# Variants of a 64-residue minibinder against guanylate kinase

The target is guanylate kinase from Eubacteriales; the sequence shown may be one domain of it.

Target sequence: MKKTGMIVILSAPSGCGKDTVFKEISKIRSDVCESISATTRAPRKGEIEGVNYFFKSTADFENMIEEDSFLEYACYNGCYYGTPAAPALAAVNKGKICFLIIERKGAQKVMKNYPDAVSVFLMPPDIKTLERRLKKRNTESEEAIKKRLKIAEEEIEYASTFNYVIVNNKLEKAVEELNGILDKELEKRNK

Starting design: MSENQKYFKLLFDAMLSKVKSEKYKEKFRKDYEEILKKAEKLSDEEQNEEFVKLFPKINKNKDQ

Here is the predicted structure of the unmutated complex.
Amino acid sequence: MKKTGMIVILSAPSGCGKDTVFKEISKIRSDVCESISATTRAPRKGEIEGVNYFFKSTADFENMIEEDSFLEYACYNGCYYGTPAAPALAAVNKGKICFLIIERKGAQKVMKNYPDAVSVFLMPPDIKTLERRLKKRNTESEEAIKKRLKIAEEEIEYASTFNYVIVNNKLEKAVEELNGILDKELEKRNK
Amino acid sequence: MSENQKYFKLLFDAMLSKVKSEKYKEKFRKDYEEILKKAEKLSDEEQNEEFVKLFPKINKNKDQ
Repeated sequence: MKKTGMIVILSAPSGCGKDTVFKEISKIRSDVCESISATTRAPRKGEIEGVNYFFKSTADFENMIEEDSFLEYACYNGCYYGTPAAPALAAVNKGKICFLIIERKGAQKVMKNYPDAVSVFLMPPDIKTLERRLKKRNTESEEAIKKRLKIAEEEIEYASTFNYVIVNNKLEKAVEELNGILDKELEKRNK
Repeated sequence: MSENQKYFKLLFDAMLSKVKSEKYKEKFRKDYEEILKKAEKLSDEEQNEEFVKLFPKINKNKDQ
């Protein structure tokens, strides 16, 4: 029987460690890859074509939209971002776990349009850690506490749309939990 | 209820909503209540450790 992989969406509140968790799972599994997004923003210092992003002109990106070449795309701050379909699906067909580490709008579109994708959301272990990783002021005023709880409520509401929520207290435990989810979900697909 | 307890309550409710079995939902509610009882005698860090131990069990059993 031909082994099949899967798409995994990995998300977290901004700054809450999704890239670090992905790096660690990649060290312990040989069947994991990351989808490389396309974007119309200019490369930043140190970014490499085909490694960080596929950097496209707006015209080229829009041609890809017309050709239905994306799993998802969205506009953020005046720039397009998208997940090219062909390389992601090719990885899945080769038995790879293809991670989509993308922003909220794109993640929501993939979850809606590709319900077989496995979605995993990382949450920090307490509300002050959430605030700190979102780079917000950490104050004790009643109004600041109310704002922190509102932000947490919004993030948790979004997290509740995911198949799995991992509380990232200790990195090695979060990675171990993710690894178990990956094994379980692959097993379901290759029965 | 402390700020962290409100955070954990929101998170617990969100994760519990994905559990299919009413038997497991009730088990996890009891587990959560036992942690709350302990919390009266625990530091914030100790409380966090107790709540964090619960969540992997919910993920593992959500489809049971």

Every structure and outcome below is computed by a structure prediction model, and none has been tested in an experiment.

## 1. A14V

The first variant replaces Ala14, in helix 1 of the binder, with valine. It scores above the starting design and becomes the current lead. Ala14 makes only slight contact with the target's Ile156 and Ser160, both helical, whereas Val14 packs against both. The likely reason is size: valine offers more nonpolar surface to Ile156. At the other end of the binder, the backbone of Asn59 gains a hydrogen bond to the target's Lys184, while Asp63 loses its salt bridge with that lysine.

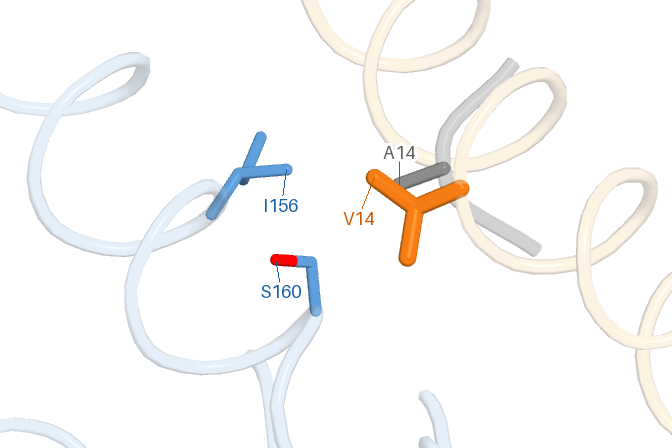
Close-up of A14V with the target's Ile156 and Ser160; the old side chain is gray, the new one orange and the target's residues blue. Here and below, any dashes link polar atoms that lie close in one sampled model; some don't hold up in repeat predictions, and the text doesn't count them.

## 2. Y7H

This substitution exchanges Tyr7, in helix 1, for histidine. The variant scores far below the current lead, which stays in place. In the lead, Tyr7 packs against the target's Met123, Asp126, Ile127, Ala152 and Ile156, and its side chain hydrogen-bonds to the backbone of Pro124. With His7 the model gives no reliable placement of the binder, so there are no new contacts to compare. Histidine is smaller and more polar than tyrosine, and probably fills this largely nonpolar site less well.

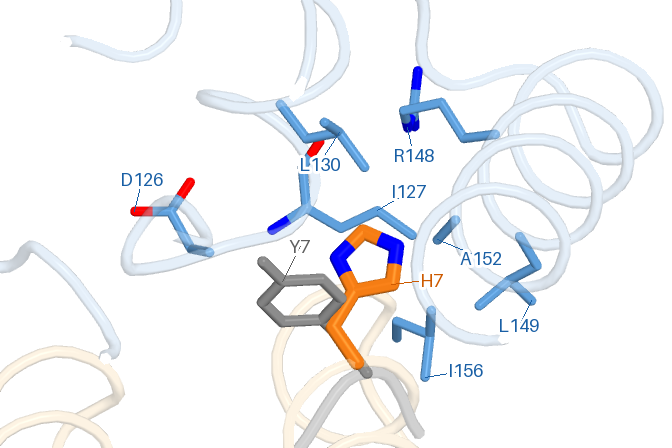
Close-up of Y7H, with the variant laid onto the earlier design's pose, and the target's Asp126, Ile127, Leu130, Arg148, Leu149, Ala152 and Ile156.

## 3. P56H

Here Pro56, in helix 3 of the binder, becomes histidine. The variant scores level with the current lead and does not replace it. Pro56 packs against the target's Glu177, and so does His56. Since the contact is kept, the even result is unsurprising; the model shows no added benefit from histidine's polar ring beside this acidic residue.

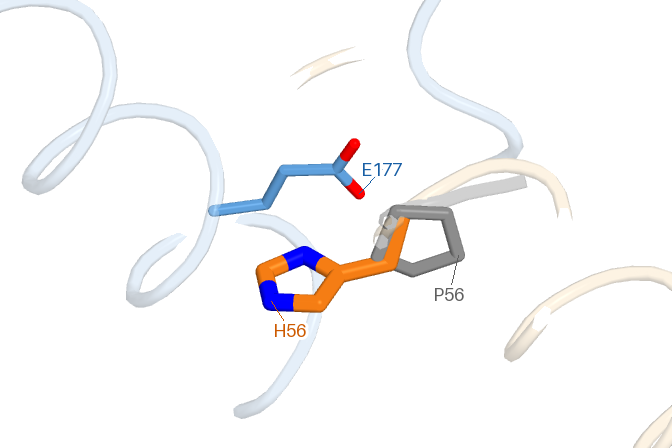
Close-up of P56H with the target's Glu177.

## 4. Y7I

Position 7 changes again, this time from tyrosine to isoleucine. The variant is predicted to bind far worse than the current lead, which is retained. Tyr7's broad packing, from Met123 to Ile156 of the target, and its hydrogen bond to the backbone of Pro124 have no modelled replacement, because the binder again cannot be placed with confidence. Isoleucine is nonpolar, but it has neither an aromatic ring nor a hydroxyl group. Greasiness alone is apparently not enough here.

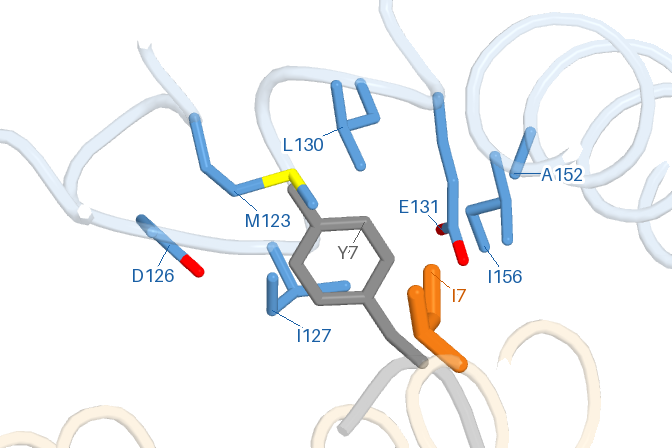
Close-up of Y7I with the target's Met123, Asp126, Ile127, Leu130, Glu131, Ala152 and Ile156.

## 5. N48Y

Asn48, in helix 3, is replaced by tyrosine. The variant scores below the current lead, which is unchanged. Asn48 only grazes the target's Asp126. Tyr48 reaches more of the target, packing against Pro125 and Asn169 and hydrogen-bonding to Asn169, but the binder's Val52 loses its own packing on Asn169. The gains at position 48 look larger than that loss, so the contacts do not explain the lower score.

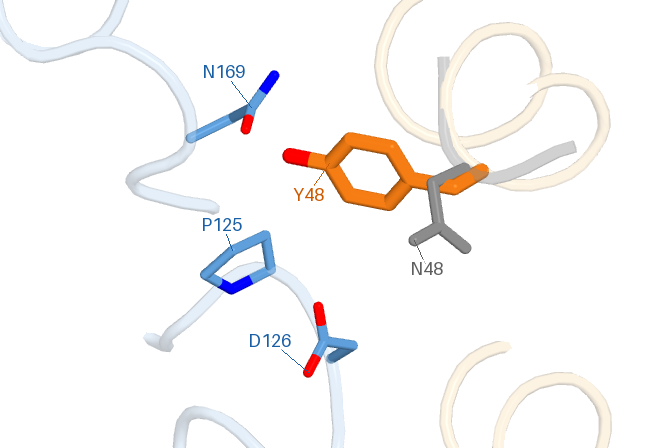
Close-up of N48Y with the target's Pro125, Asp126 and Asn169.

## 6. E3A and Y7F

This variant carries two substitutions in helix 1: Glu3 to alanine and Tyr7 to phenylalanine. It is predicted to bind worse than the current lead, which stays. Glu3 packs against the target's Ile127, Ile145 and Leu149 and forms a salt bridge with Arg148, despite sitting close to the like-charged Glu140. Ala3 keeps only the packing on Leu149. Phe7 retains all of Tyr7's packing but loses the hydrogen bond to the backbone of Pro124, as expected without a hydroxyl group. The binder's Leu11 also loses contact with Ile156. The two substitutions come together, so their shares of the drop cannot be separated.

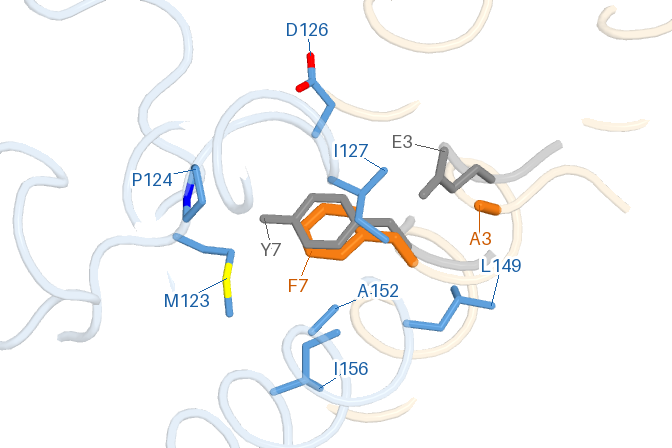
Close-up of Y7F and E3A with the target's Met123, Pro124, Asp126, Ile127, Leu149, Ala152 and Ile156.

## 7. F8H

Phe8, in helix 1, becomes histidine. The score is about the same as that of the current lead, which is kept. Phe8 packs against the target's Pro125; His8 instead hydrogen-bonds to that residue's backbone, and the neighbouring Tyr7 of the binder now packs on Pro125. One kind of contact seems to stand in for another, which would fit a position that tolerates both an aromatic and a polar ring.

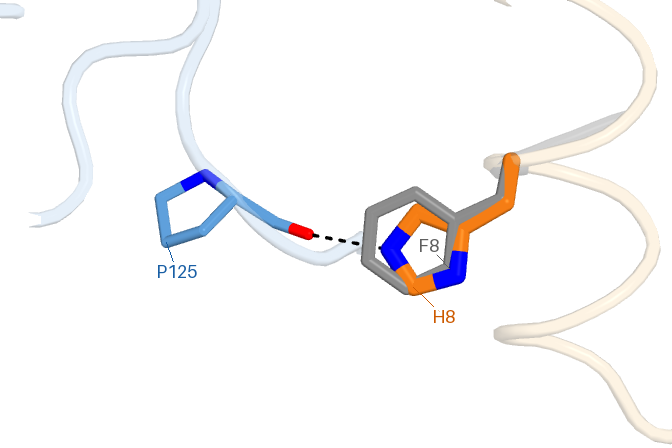
Close-up of F8H with the target's Pro125.

## 8. K18R

Lys18, near the end of helix 1, is changed to arginine. The variant scores below the current lead, which remains. Both side chains hydrogen-bond to the backbone of the target's Ser160 and Phe162, but Lys18 also packs against Asn163 and Arg18 does not. The positive charge is the same in each case, so the bulkier end of arginine may simply suit this spot less well.

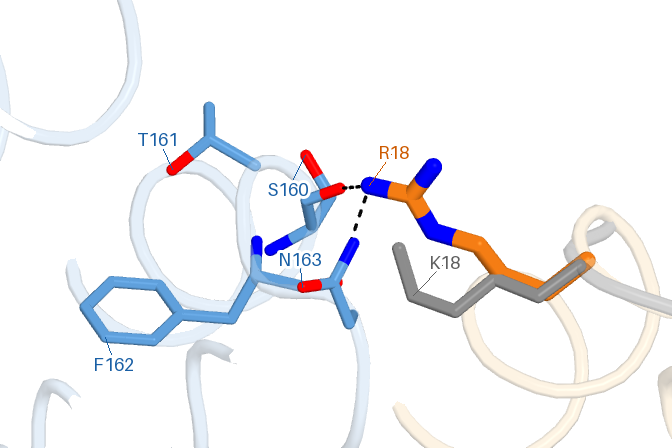
Close-up of K18R with the target's Ser160, Thr161, Phe162 and Asn163.

## 9. E3A and V14A

Two helix 1 residues change to alanine: Glu3 and Val14, the latter returning to the starting residue. The variant scores below the current lead, which is retained. Ala3 only skims the target's Ile127, Ile145 and Leu149 and has no salt bridge with Arg148. Ala14 likewise falls back to slight contact with Ile156 and Ser160, and the binder's Lys18 loses its packing on Asn163. Losing side-chain bulk at both positions probably contributes. The first variant supports valine at position 14, but the effect of E3A alone remains unresolved.

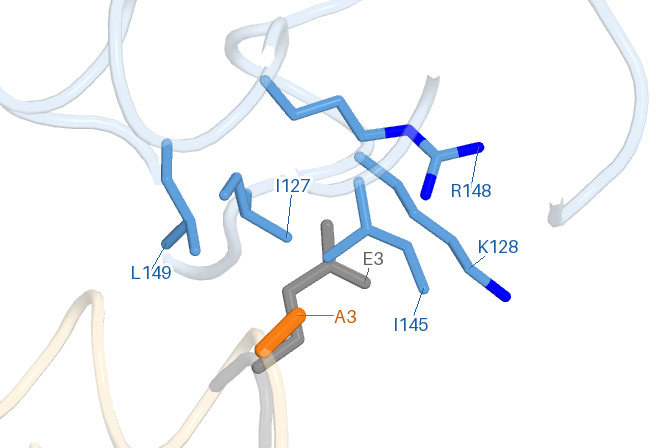
Close-up of E3A with the target's Ile127, Lys128, Ile145, Arg148 and Leu149.

## 10. M15I and N48I

Met15, in helix 1, and Asn48, in helix 3, both become isoleucine. The variant is predicted to bind better than the previous best and becomes the current lead. Ile15 keeps Met15's packing on the target's Val165. Ile48 packs against Asp126, which Asn48 only grazed. Nearby, the binder's Tyr7 gains contact with Pro125 as Phe8 loses it. The clearest local gain is at position 48, perhaps because isoleucine offers more nonpolar bulk, but neither substitution is tested alone.

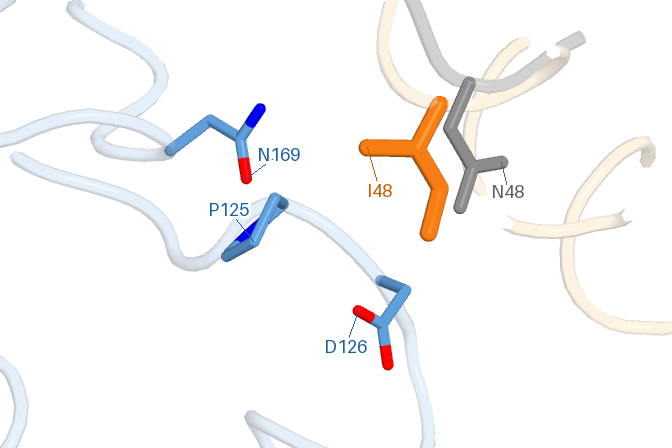
Close-up of N48I with the target's Pro125, Asp126 and Asn169.

## 11. L11W and E49Q

Leu11, in helix 1, becomes tryptophan, and Glu49, in helix 3, becomes glutamine. The variant scores far below the current lead, which is unchanged. Leu11 packs against the target's Met123 and Ile156; Trp11 spreads over these and also Phe121, Ala159 and Val165. Meanwhile, Tyr7 loses its packing on Pro125 and Ile156. Gln49, being uncharged, cannot keep Glu49's salt bridge with Lys170 and only brushes Asn169. Crowding by tryptophan and the lost charge pair are both plausible causes, and the pairing leaves them unseparated.

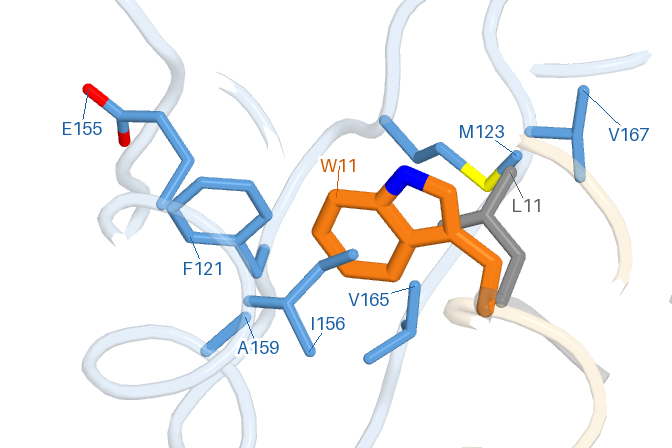
Close-up of L11W with the target's Phe121, Met123, Glu155, Ile156, Ala159, Val165 and Val167.

## 12. P56V

Pro56, in helix 3, is replaced by valine. The variant is predicted to bind far worse than the current lead, which stays. Pro56 packs against the target's Glu177, whereas Val56 packs against Ile156 and Val165 because the whole binder settles in a different pose. Valine's nonpolar side chain may favor those greasy residues, but the contacts do not show why the binder moves.

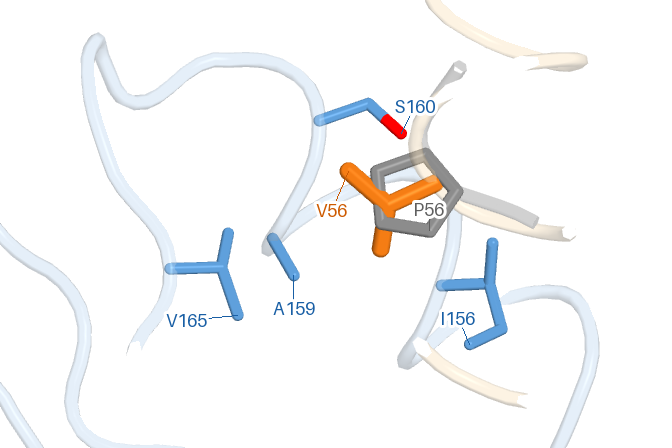
Close-up of P56V, with the old binder laid onto the new pose, and the target's Ile156, Ala159, Ser160 and Val165.

## 13. P56V and K62I

The valine at position 56 returns, now joined by a change of Lys62, in the loop after helix 3, to isoleucine. This variant scores above the previous best and becomes the current lead. Val56 now packs on the target's Glu177, as Pro56 did, and Ile62 keeps Lys62's packing on Tyr164. Ile48 gains contact with Asn169 and Asp63 a salt bridge with Lys184, while Tyr7 gives up packing on Pro124 and Pro125. Since P56V alone scores far lower, K62I makes the difference in the presence of Val56, possibly because a nonpolar side chain suits Tyr164's ring. K62I by itself is untested.

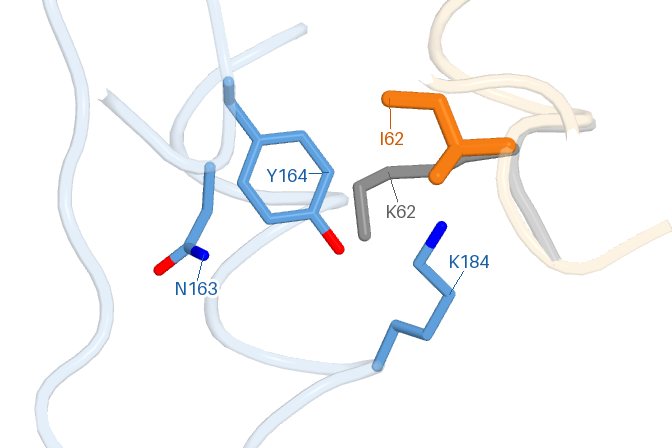
Close-up of K62I with the target's Asn163, Tyr164 and Lys184.

## 14. K6Y and K18Q

Two helix 1 lysines change: Lys6 to tyrosine and Lys18 to glutamine. The variant scores far below the current lead, which is kept. Lys6 packs against the target's Leu149; Lys18 hydrogen-bonds to the backbone of Ser160 and Phe162 and packs on Asn163. The model finds no dependable pose for the variant, so the fate of these contacts is unknown. Glutamine is shorter than lysine and uncharged, which may weaken the hold at position 18, but the share due to K6Y cannot be told apart.

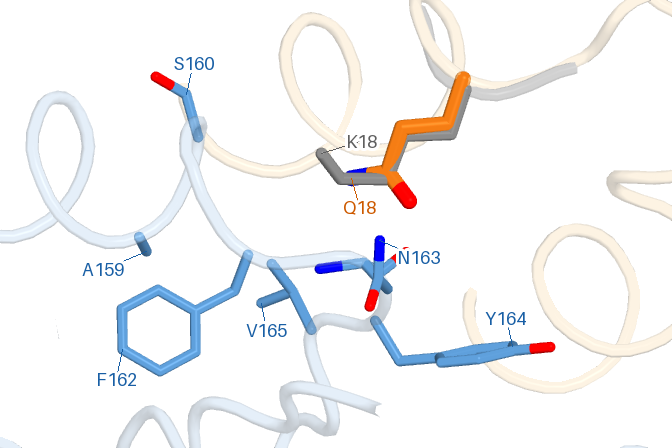
Close-up of K18Q, with the variant laid onto the earlier design's pose, and the target's Ala159, Ser160, Phe162, Asn163, Tyr164 and Val165.

## 15. N4M

Asn4, at the start of helix 1, becomes methionine. The variant is predicted to bind far worse than the current lead, which remains. Asn4 packs against the target's Asp126, and its side chain hydrogen-bonds to the backbone of Ile127. Met4 instead packs on Leu134, with the binder in a different pose. Methionine's nonpolar side chain is poorly suited to replace that hydrogen bond, a likely part of the reason.

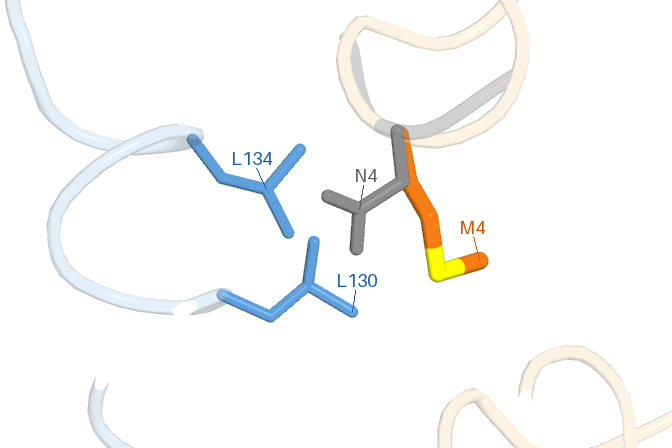
Close-up of N4M, with the old binder laid onto the new pose, and the target's Leu130 and Leu134.

## 16. L11I

Leu11, in helix 1, is replaced by isoleucine. The variant scores about level with the current lead and does not displace it. Leu11 packs against the target's Met123 and Ile156; Ile11 keeps Ile156 and exchanges Met123 for Val167. The two side chains are similar in size and equally nonpolar, which probably explains the near-identical result.

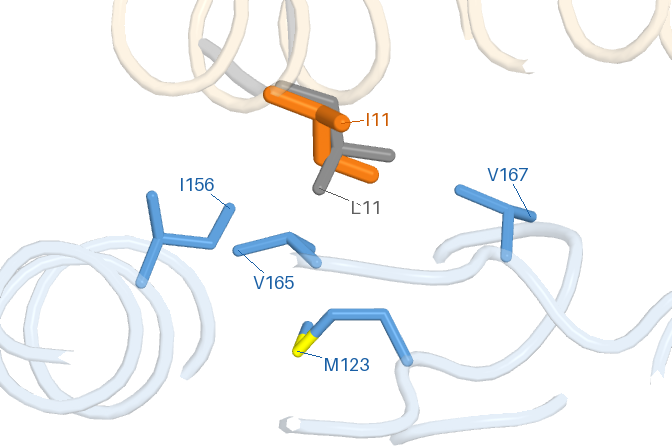
Close-up of L11I with the target's Met123, Ile156, Val165 and Val167.

## The final design

The best design overall is the variant from section 13, which carries A14V, M15I, N48I, P56V and K62I. It scores far above the starting design, and its interface is modelled with confidence.

Final design: MSENQKYFKLLFDVILSKVKSEKYKEKFRKDYEEILKKAEKLSDEEQIEEFVKLFVKINKNIDQ

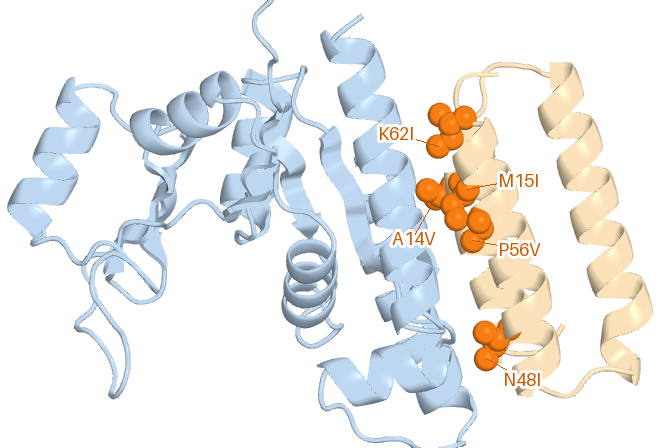
The whole final complex, with the target pale blue, the binder pale orange and the side chains that differ from the start shown as orange spheres.

## What this target wants from a binder

The predictions favor a helix 1 that presents a nonpolar face edged with polar anchors. Tyr7 is central: histidine and isoleucine there both score far lower, and phenylalanine, tested only alongside E3A, also scores lower. Position 11 accepts leucine or isoleucine, while tryptophan, tested with E49Q, is best avoided. Valine at position 14 is favored over alanine against Ile156 and Ser160 of the target.

Around this face, Asn4 should stay, and lysine is the best residue tried at position 18. Glu3, which pairs with the target's Arg148, and Glu49, which pairs with Lys170, are worth keeping, though their replacements were tested only in combination. Position 8 is more forgiving.

On helix 3 and the loop after it, isoleucine at position 48 looks promising and tyrosine does not, although the isoleucine arrived together with M15I. Valine at position 56 is favored only alongside isoleucine at position 62, which meets the target's Tyr164. The broader lesson is that added contact is no guarantee: Tyr48 and Trp11 both touch more of the target, yet their variants score lower.